Engineer: The target is the ribonuclease P protein component from an unclassified Acidobacteriota bacterium.

Target sequence: MPLRGKTTLSVTGKTLGFPKAVRLLRTAEFKKVYAEGRRYSLDSLIAFARNNRLIHSRIGFTLPRALGKAVERNRMRRRLREAIRQHLKDLGPGWDVVFHPRRATLTADFGRLEEIVQKFFLSLARQLPPSGTNEPTKSQR

Starting minibinder sequence: SMRRLYEEHRKAYKGFPSKENAKFFILYLEDRIEELEEEGGEENKKETKKLKAELFMLKLVLAEQ

Predicted structure:
């Protein structure tokens, strides 16, 4: 089974979204991303991304109230977390990323959302020069 | 002191490349406050208080721009 198959689903059956190691948690770090990061328009979403110079990447979200009611925003949060989890390895290390969904994101099907996230992550990964950490060797770290 | 805190926040928001970028951070603060209030708990209450103060000051600074 692929990594994004049944094993991943059993882990997501609890309260877990992302492990804390891959989450952007501090307000100061979000502020840095908005102040220093580059803005990307990704069809139905906006993202900000900043090179963090760490050995892994961290992901955050902002779900504006204008998107819809709390139920709709919570559903979108879960869908975004899943799409990102499946493609986080494509991003590699070194990025702080904040996703801002737009209203169109609410109606995007999951396959479309996955495609947007994957293409974006690959585009960021290409921006960093090749190093010993840019070529994943299959081993867990 | 309150005056020094205001001036520090004012300086920090001049560091954004645009008013639009600062508005994205406002949206973050609002979303984060809502999330913490849904989770509850004493530590989240303390953090919410801090974020609400920052949100208020940021909105005040932007209204003066």
């Amino acid at each position: 089974m692929p990594l994004r198959g049944k094993t991943t689903l059993s882990v997501t059956g609890k309260t877990l979204g992302f492990p804390k190691a891959v989450r952007l948690l501090r307000t100061a770090e979000f502020k840095k991303v908005y102040a220093e990061g580059r803005r990307y328009s990704l069809d139905s979403l906006i993202a900000f991304a900043r090179n963090n110079r760490l050995i892994h990447s961290r992901i955050g979200f902002t779900l504006p109230r204008a998107l819809g009611k709390a139920v709709e925003r919570n559903r979108m949060r879960r869908r975004l977390r899943e799409a990102i989890r499946q493609h986080l390895k494509d991003l590699g290390p070194g990025w702080d990323v904040v996703f801002h969904p737009r209203r169109a994101t609410l109606t995007a099907d999951f396959g479309r959302l996955e495609e947007i996230v994957q293409k974006f992550f690959l585009s960021l990964a290409r921006q960093l020069p090749p190093s010993g950490t840019n070529e994943p060797t299959k081993s867990q770290r | 002191s309150m005056r020094r805190l205001y001036e520090e926040h004012r300086k920090a928001y001049k560091g954004f490349p645009s008013k639009e970028n600062a508005k994205f951070f406002i949206l973050y603060l609002e979303d984060r406050i809502e999330e913490l209030e849904e989770e509850g708990g004493e530590e989240n209450k303390k953090e919410t208080k801090k974020l609400k103060a920052e949100l208020f000051m940021l909105k005040l600074v932007l209204a003066e721009q």

Analyst: Every structure and binding outcome here is computed rather than measured.

Engineer: The first round makes N21Y and Y28L in the binder. Asn21 hydrogen-bonds to the backbone of target Tyr34, while Tyr28 hydrogen-bonds to target Thr27 and rests against Thr27, Phe30, Tyr34 and Thr62. True or false: the pair favors binding.

Analyst: False; predicted binding is far worse, so the start remains the incumbent. No reliable pose emerges, and the effects of the two substitutions can't be separated.

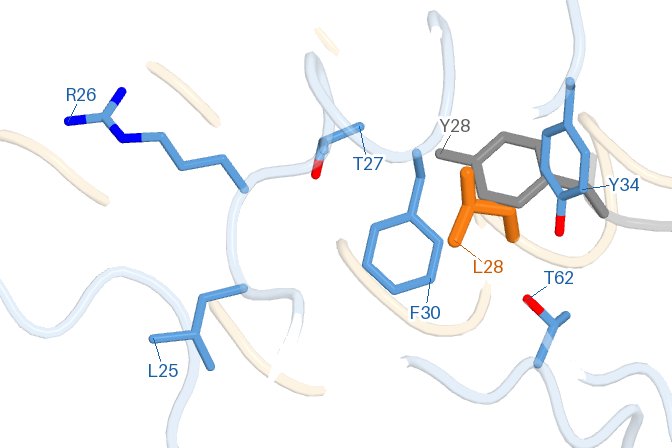
Y28L, old side chain gray and new orange, with target residues including Thr27, Phe30 and Tyr34 in blue. Dashes in these pictures mark polar contacts in a single prediction; a bond that most other predictions lack is treated as absent in the text.

Engineer: Binder Leu51, in helix 3, touches target Thr27. Is binding preserved with L51V?

Analyst: No, it's predicted to fall sharply. Valine makes no lasting contact and the pose shifts, suggesting that leucine's reach helps seat the binder.

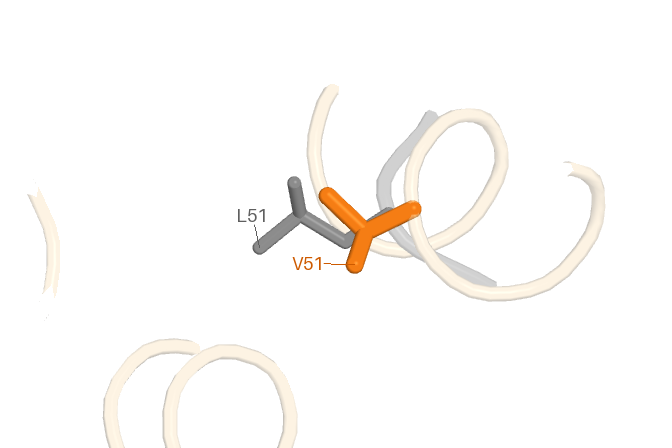
L51V, with the old binder superimposed on the new pose.

Engineer: Binder Phe24, in helix 2, lies against target Tyr34, Arg39, Ile46, Phe48 and His100. What's the effect of F24G?

Analyst: Positive, by prediction, making this the incumbent. Glycine only grazes target Tyr34, Phe48 and His100, and binder Tyr28 loses target Thr62. However, binder Glu20 now reaches target Arg39, and binder Asn21 gains target Phe48 and a hydrogen bond to the Gly37 backbone. Removing the ring may let the helix settle closer.

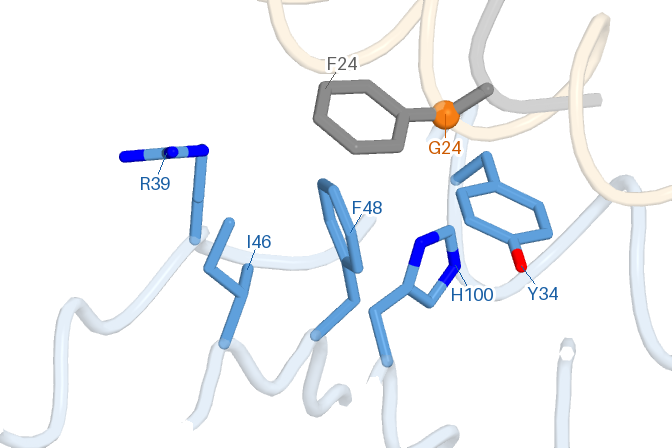
F24G beside target Tyr34, Phe48 and His100.

Engineer: Binder Glu20 touches target Arg39, and binder Tyr28 keeps target Thr27, Phe30 and Tyr34. Classify binding with E20D and Y28A as increased, decreased or unchanged.

Analyst: Greatly decreased, in the prediction, with no dependable pose. Losing the ring's packing is a plausible cause, though the shorter acid may contribute.

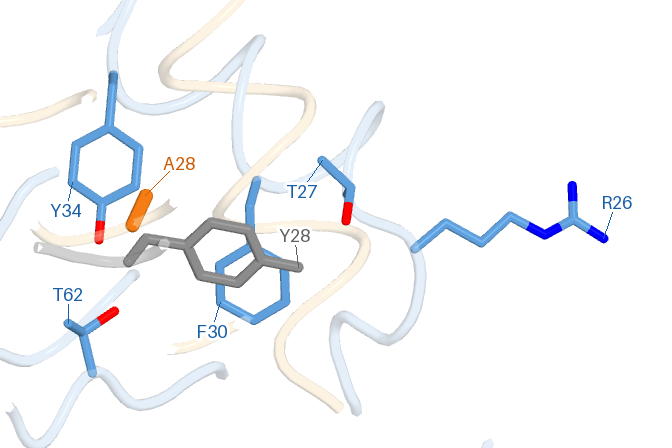
Y28A overlaid on the earlier pose, near target Thr27, Phe30 and Tyr34.

Engineer: The binder's loop residue Phe16 touches target Tyr34 and Ala35, and its Asp31 contacts target Leu63, hydrogen-bonding to the backbone. Do F16Y and D31W make a weaker or stronger partner?

Analyst: Much weaker, the prediction says. The placement is uncertain, so crowding of the target loop by tryptophan is only a guess.

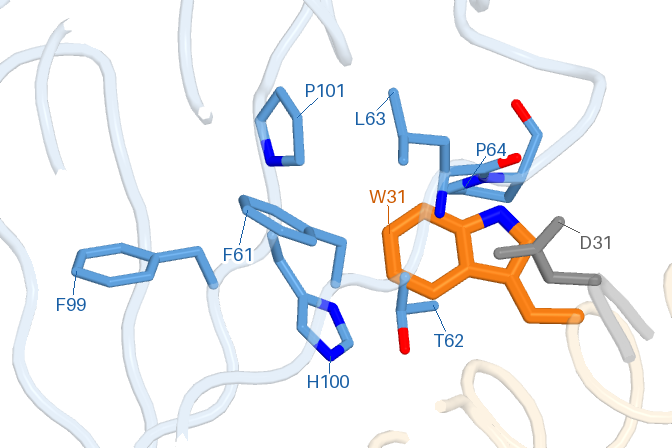
D31W overlaid on the earlier pose, near target Thr62, Leu63 and Pro64.

Engineer: Binder Gly24 makes only glancing contact, while binder Phe25 sits against target Thr27, Lys31 and Tyr34. True or false: G24D with F25S favors binding.

Analyst: False; modelled binding is far worse, without a trustworthy pose. Burying a charge and removing an aromatic ring could each be costly.

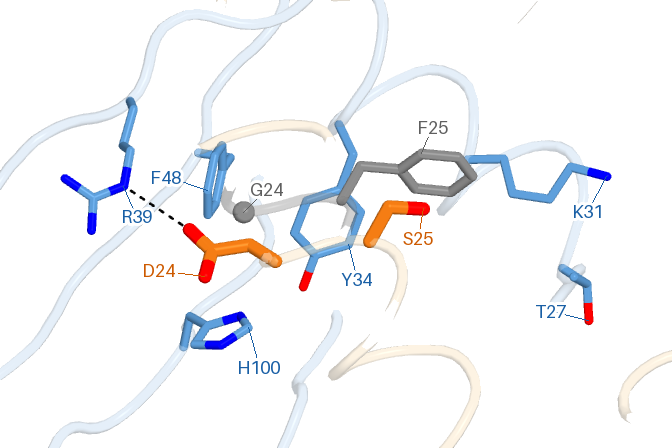
G24D and F25S near target Lys31, Tyr34 and Phe48.

Engineer: Is binding preserved with G24K and Y28N, which replace that glycine and the binder tyrosine bonded to target Thr27?

Analyst: No, it's predicted to be reduced. Lys24 meets target Tyr34, Phe48 and His100, while Asn28 keeps target Phe30 and Tyr34 but bonds to Thr62 instead. Despite gains elsewhere, the contacts that arrived with F24G disappear, perhaps because lysine holds the helix away.

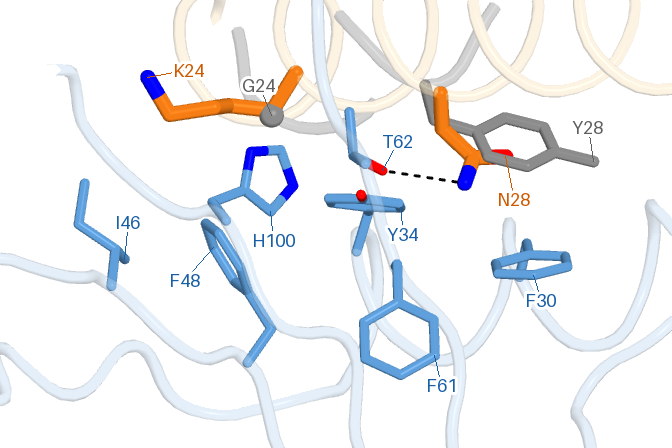
Y28N and G24K near target Tyr34, Phe48 and Thr62.

Engineer: G24Y and D31Y replace the binder's glycine near target Phe48 and its aspartate on target Leu63. Their effect?

Analyst: Negative, and strongly so by prediction. No convincing pose is available to explain it, but two added rings may overcrowd this helix face.

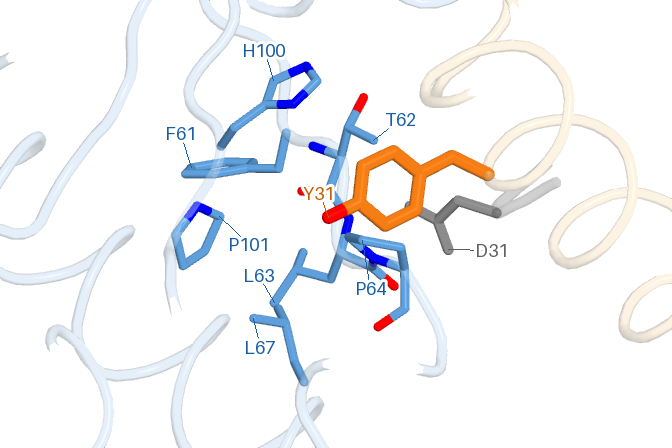
D31Y overlaid on the earlier pose, near target Thr62, Leu63 and Pro64.

Engineer: Binder Tyr28 and Leu51 both touch target Thr27. How would you classify binding with Y28E and L51M?

Analyst: Decreased, as computed. Glu28 touches target Phe30 and Tyr34 and hydrogen-bonds to Thr62, but leaves Thr27, which binder Met51 only brushes. A looser hold on that threonine may be responsible.

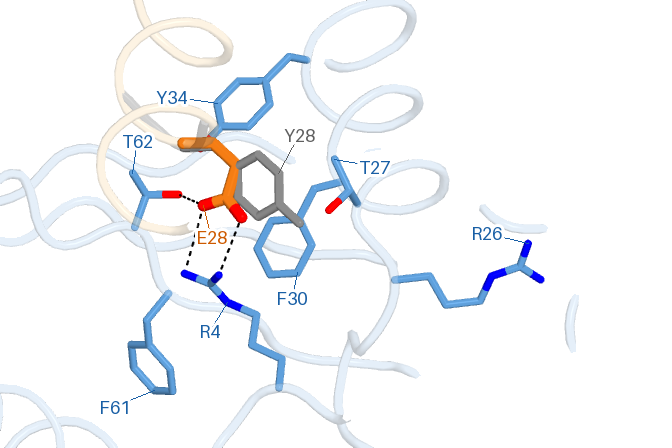
Y28E among target Thr27, Phe30, Tyr34 and Thr62.

Engineer: Binder Glu20 leans on target Arg39, while binder Leu58 has no stable contact. Is the E20Y, L58F variant weaker or stronger?

Analyst: Stronger, it's predicted, and it becomes the incumbent. Tyr20 lies against target Arg39, and Phe58 still lacks a consistent partner. Aromatic rings suit arginine's flat, charged group, which may explain the gain, though neither substitution appears alone.

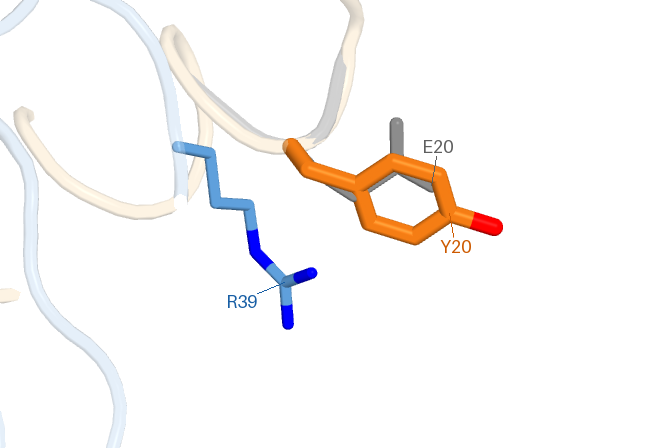
E20Y beside target Arg39.

Engineer: Binder Asn21 bonds to the backbones of target Tyr34 and Gly37 and touches Phe48. True or false: N21K favors binding.

Analyst: False; predicted binding drops steeply. Lysine keeps the bond to target Gly37 and rests on Tyr34, but loses the second bond and Phe48. Asparagine's compact amide seems better shaped to bridge both backbone sites.

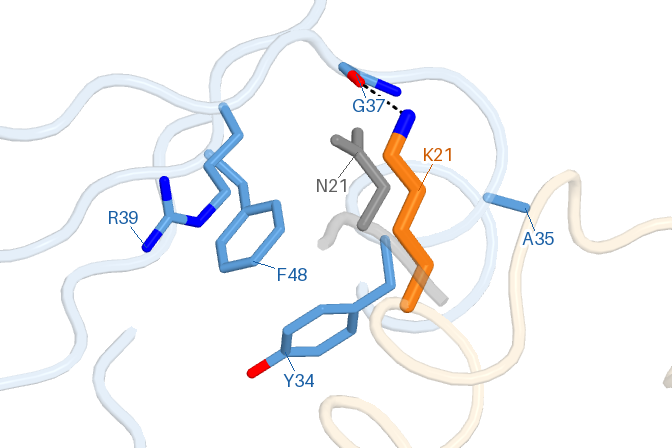
N21K near target Tyr34, Gly37 and Phe48.

Engineer: Binder Phe16 contacts target Tyr34 and Ala35, and binder Gly24 skims target Tyr34, Phe48 and His100. Is binding preserved with F16W and G24Y?

Analyst: No, modelled binding is reduced. Trp16 adds target Lys31, and Tyr24 presses on target Tyr34, Ile46, Phe48 and His100. Yet binder Leu27 and Asp31 lose target His100 and Thr62, respectively, so the bulk may displace neighbors.

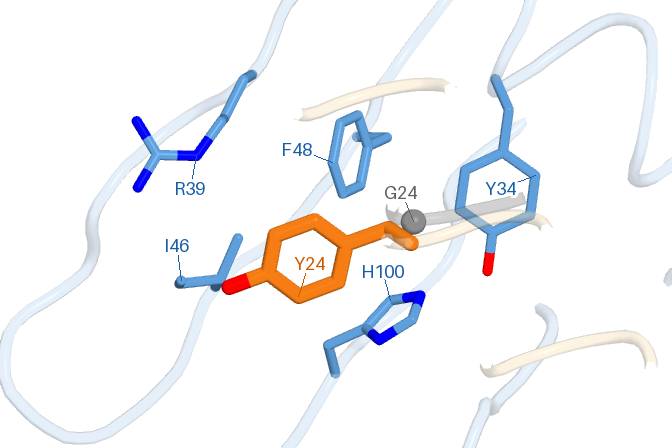
G24Y among target Tyr34, Ile46, Phe48 and His100.

Engineer: F16I and Y20R replace that same phenylalanine and the binder tyrosine on target Arg39. Their effect?

Analyst: Negative, by prediction. Ile16 retains target Ala35 but loses Tyr34, and Arg20 puts a positive charge beside target Arg39. Lost packing and repulsion could both matter.

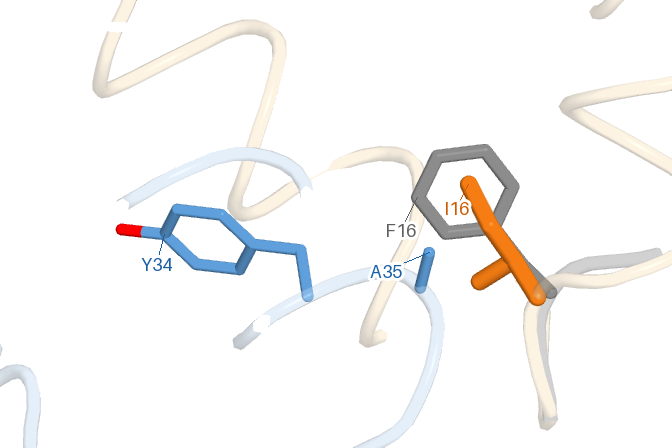
F16I beside target Tyr34 and Ala35.

Engineer: Binder Tyr28 hydrogen-bonds to target Thr27, and binder Asp31 to the target's Leu63 backbone. Classify binding with Y28F and D31A.

Analyst: Essentially unchanged in the prediction, so the incumbent stays. Both bonds go, but Phe28 still covers target Thr27, Phe30 and Tyr34, and Ala31 meets target Pro64. The ring may matter more than the bonds, although new ones from binder Arg32 and Glu34 to target Thr27 and Arg65 could compensate.

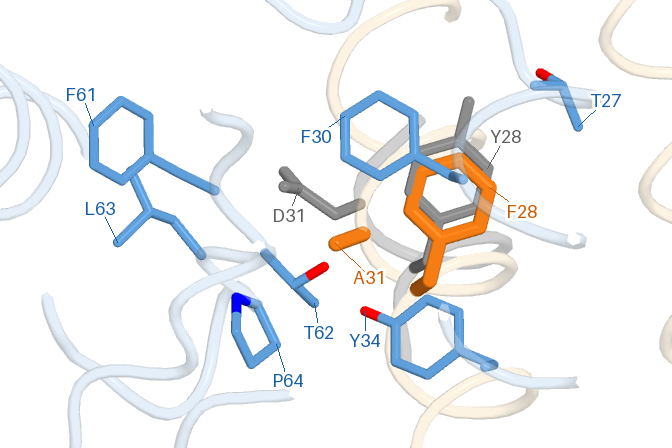
Y28F and D31A near target Thr27, Phe30, Tyr34 and Pro64.

Engineer: Binder His9 and Ala22 have no regular target contact. Do H9T and A22V make a weaker or stronger partner?

Analyst: Stronger, as modelled, and both carry into the new incumbent. Neither new residue engages the target, so the contacts don't explain the gain.

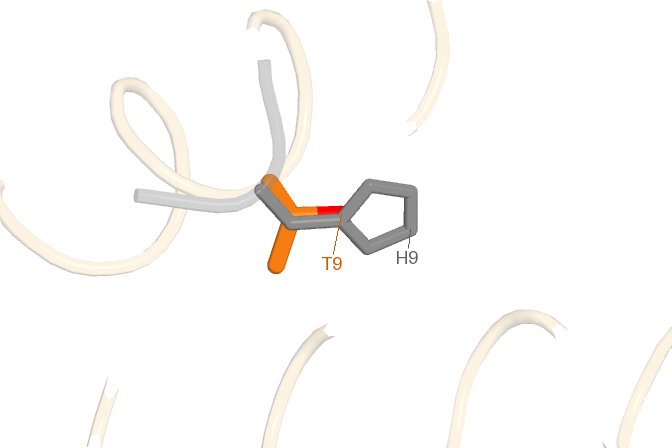
H9T, with no target residue close enough to show.

Engineer: Binder Gly15 grazes target Ala35, and binder Glu54 forms a salt bridge with target Lys31. True or false: G15M with E54W favors binding.

Analyst: False; predicted binding is about the same, and the incumbent stands. Met15 hardly reaches target Ala35, while Trp54 lies along target Lys31, possibly offsetting the lost salt bridge.

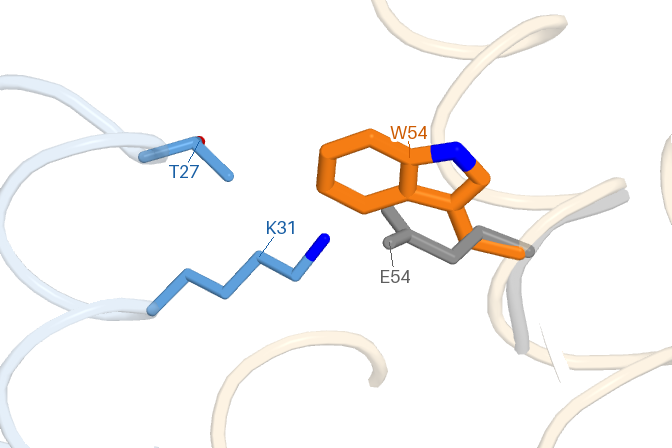
E54W near target Thr27 and Lys31.

Engineer: Binder Phe25 now touches target Lys31 and Tyr34, next to the binder's lightly engaged Gly24. Is binding preserved with G24M and F25W?

Analyst: No, it's predicted to decline. Met24 contacts target Tyr34, Phe48 and His100, and Trp25 adds target Thr27 and Phe30. But binder Asn21 loses its bond to target Gly37, again suggesting that bulk disturbs the fit nearby.

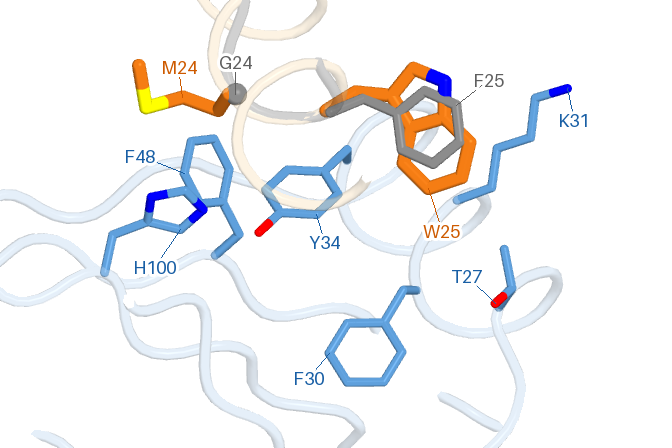
F25W and G24M near target Phe30, Tyr34 and Phe48, with the old binder superimposed on the new pose.

Engineer: Binder Tyr28 sits on target Thr27, Phe30 and Tyr34, and binder Phe58 now brushes target Lys31. What's the effect of Y28T with F58L?

Analyst: Strongly negative, by prediction. Thr28 keeps target Phe30 and Tyr34 and hydrogen-bonds to Tyr34 and Thr62, but loses Thr27. Leu58 has no lasting contact. The new bonds probably can't replace the ring, though F58L may share the blame.

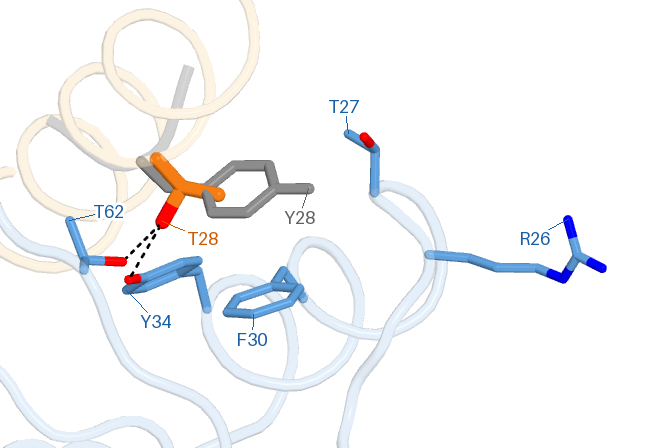
Y28T among target Thr27, Phe30, Tyr34 and Thr62.

Engineer: Which design ranks best overall?

Analyst: The one carrying H9T, E20Y, A22V, F24G and L58F, predicted to bind far better than the start, with a confidently modelled interface: SMRRLYEETRKAYKGFPSKYNVKGFILYLEDRIEELEEEGGEENKKETKKLKAELFMFKLVLAEQ

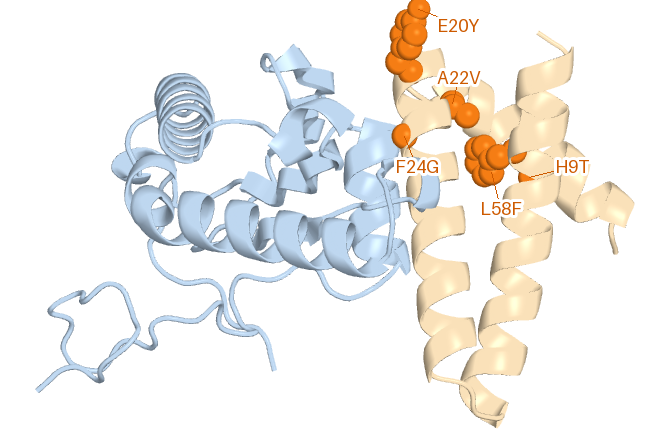
The whole complex, target pale blue and binder pale orange, with side chains that differ from the start as orange spheres.

Engineer: What does this target want from a binder?

Analyst: The predictions favor a close fit along binder helix 2. That means asparagine at 21 to bridge the backbones of target Tyr34 and Gly37, glycine at 24 to leave room, and an aromatic ring at 28 over target Thr27, Phe30 and Tyr34. Leucine at binder position 51 is preferred against target Thr27.

Less directly, paired substitutions support binder Tyr20 against target Arg39, and binder Phe16 and Phe25 around target Tyr34. The best design also sets its Leu27 against target Pro64 and His100 and pairs its Glu34 with target Arg65 and Arg73, though neither position is varied.

The predictions disfavor lysine at binder position 21 and valine at 51. Variants with larger residues at 24, no ring at 28, big aromatics at 31 or arginine at 20 also fare worse. Extra contacts appear to be a poor trade when they cost neighboring residues their fit.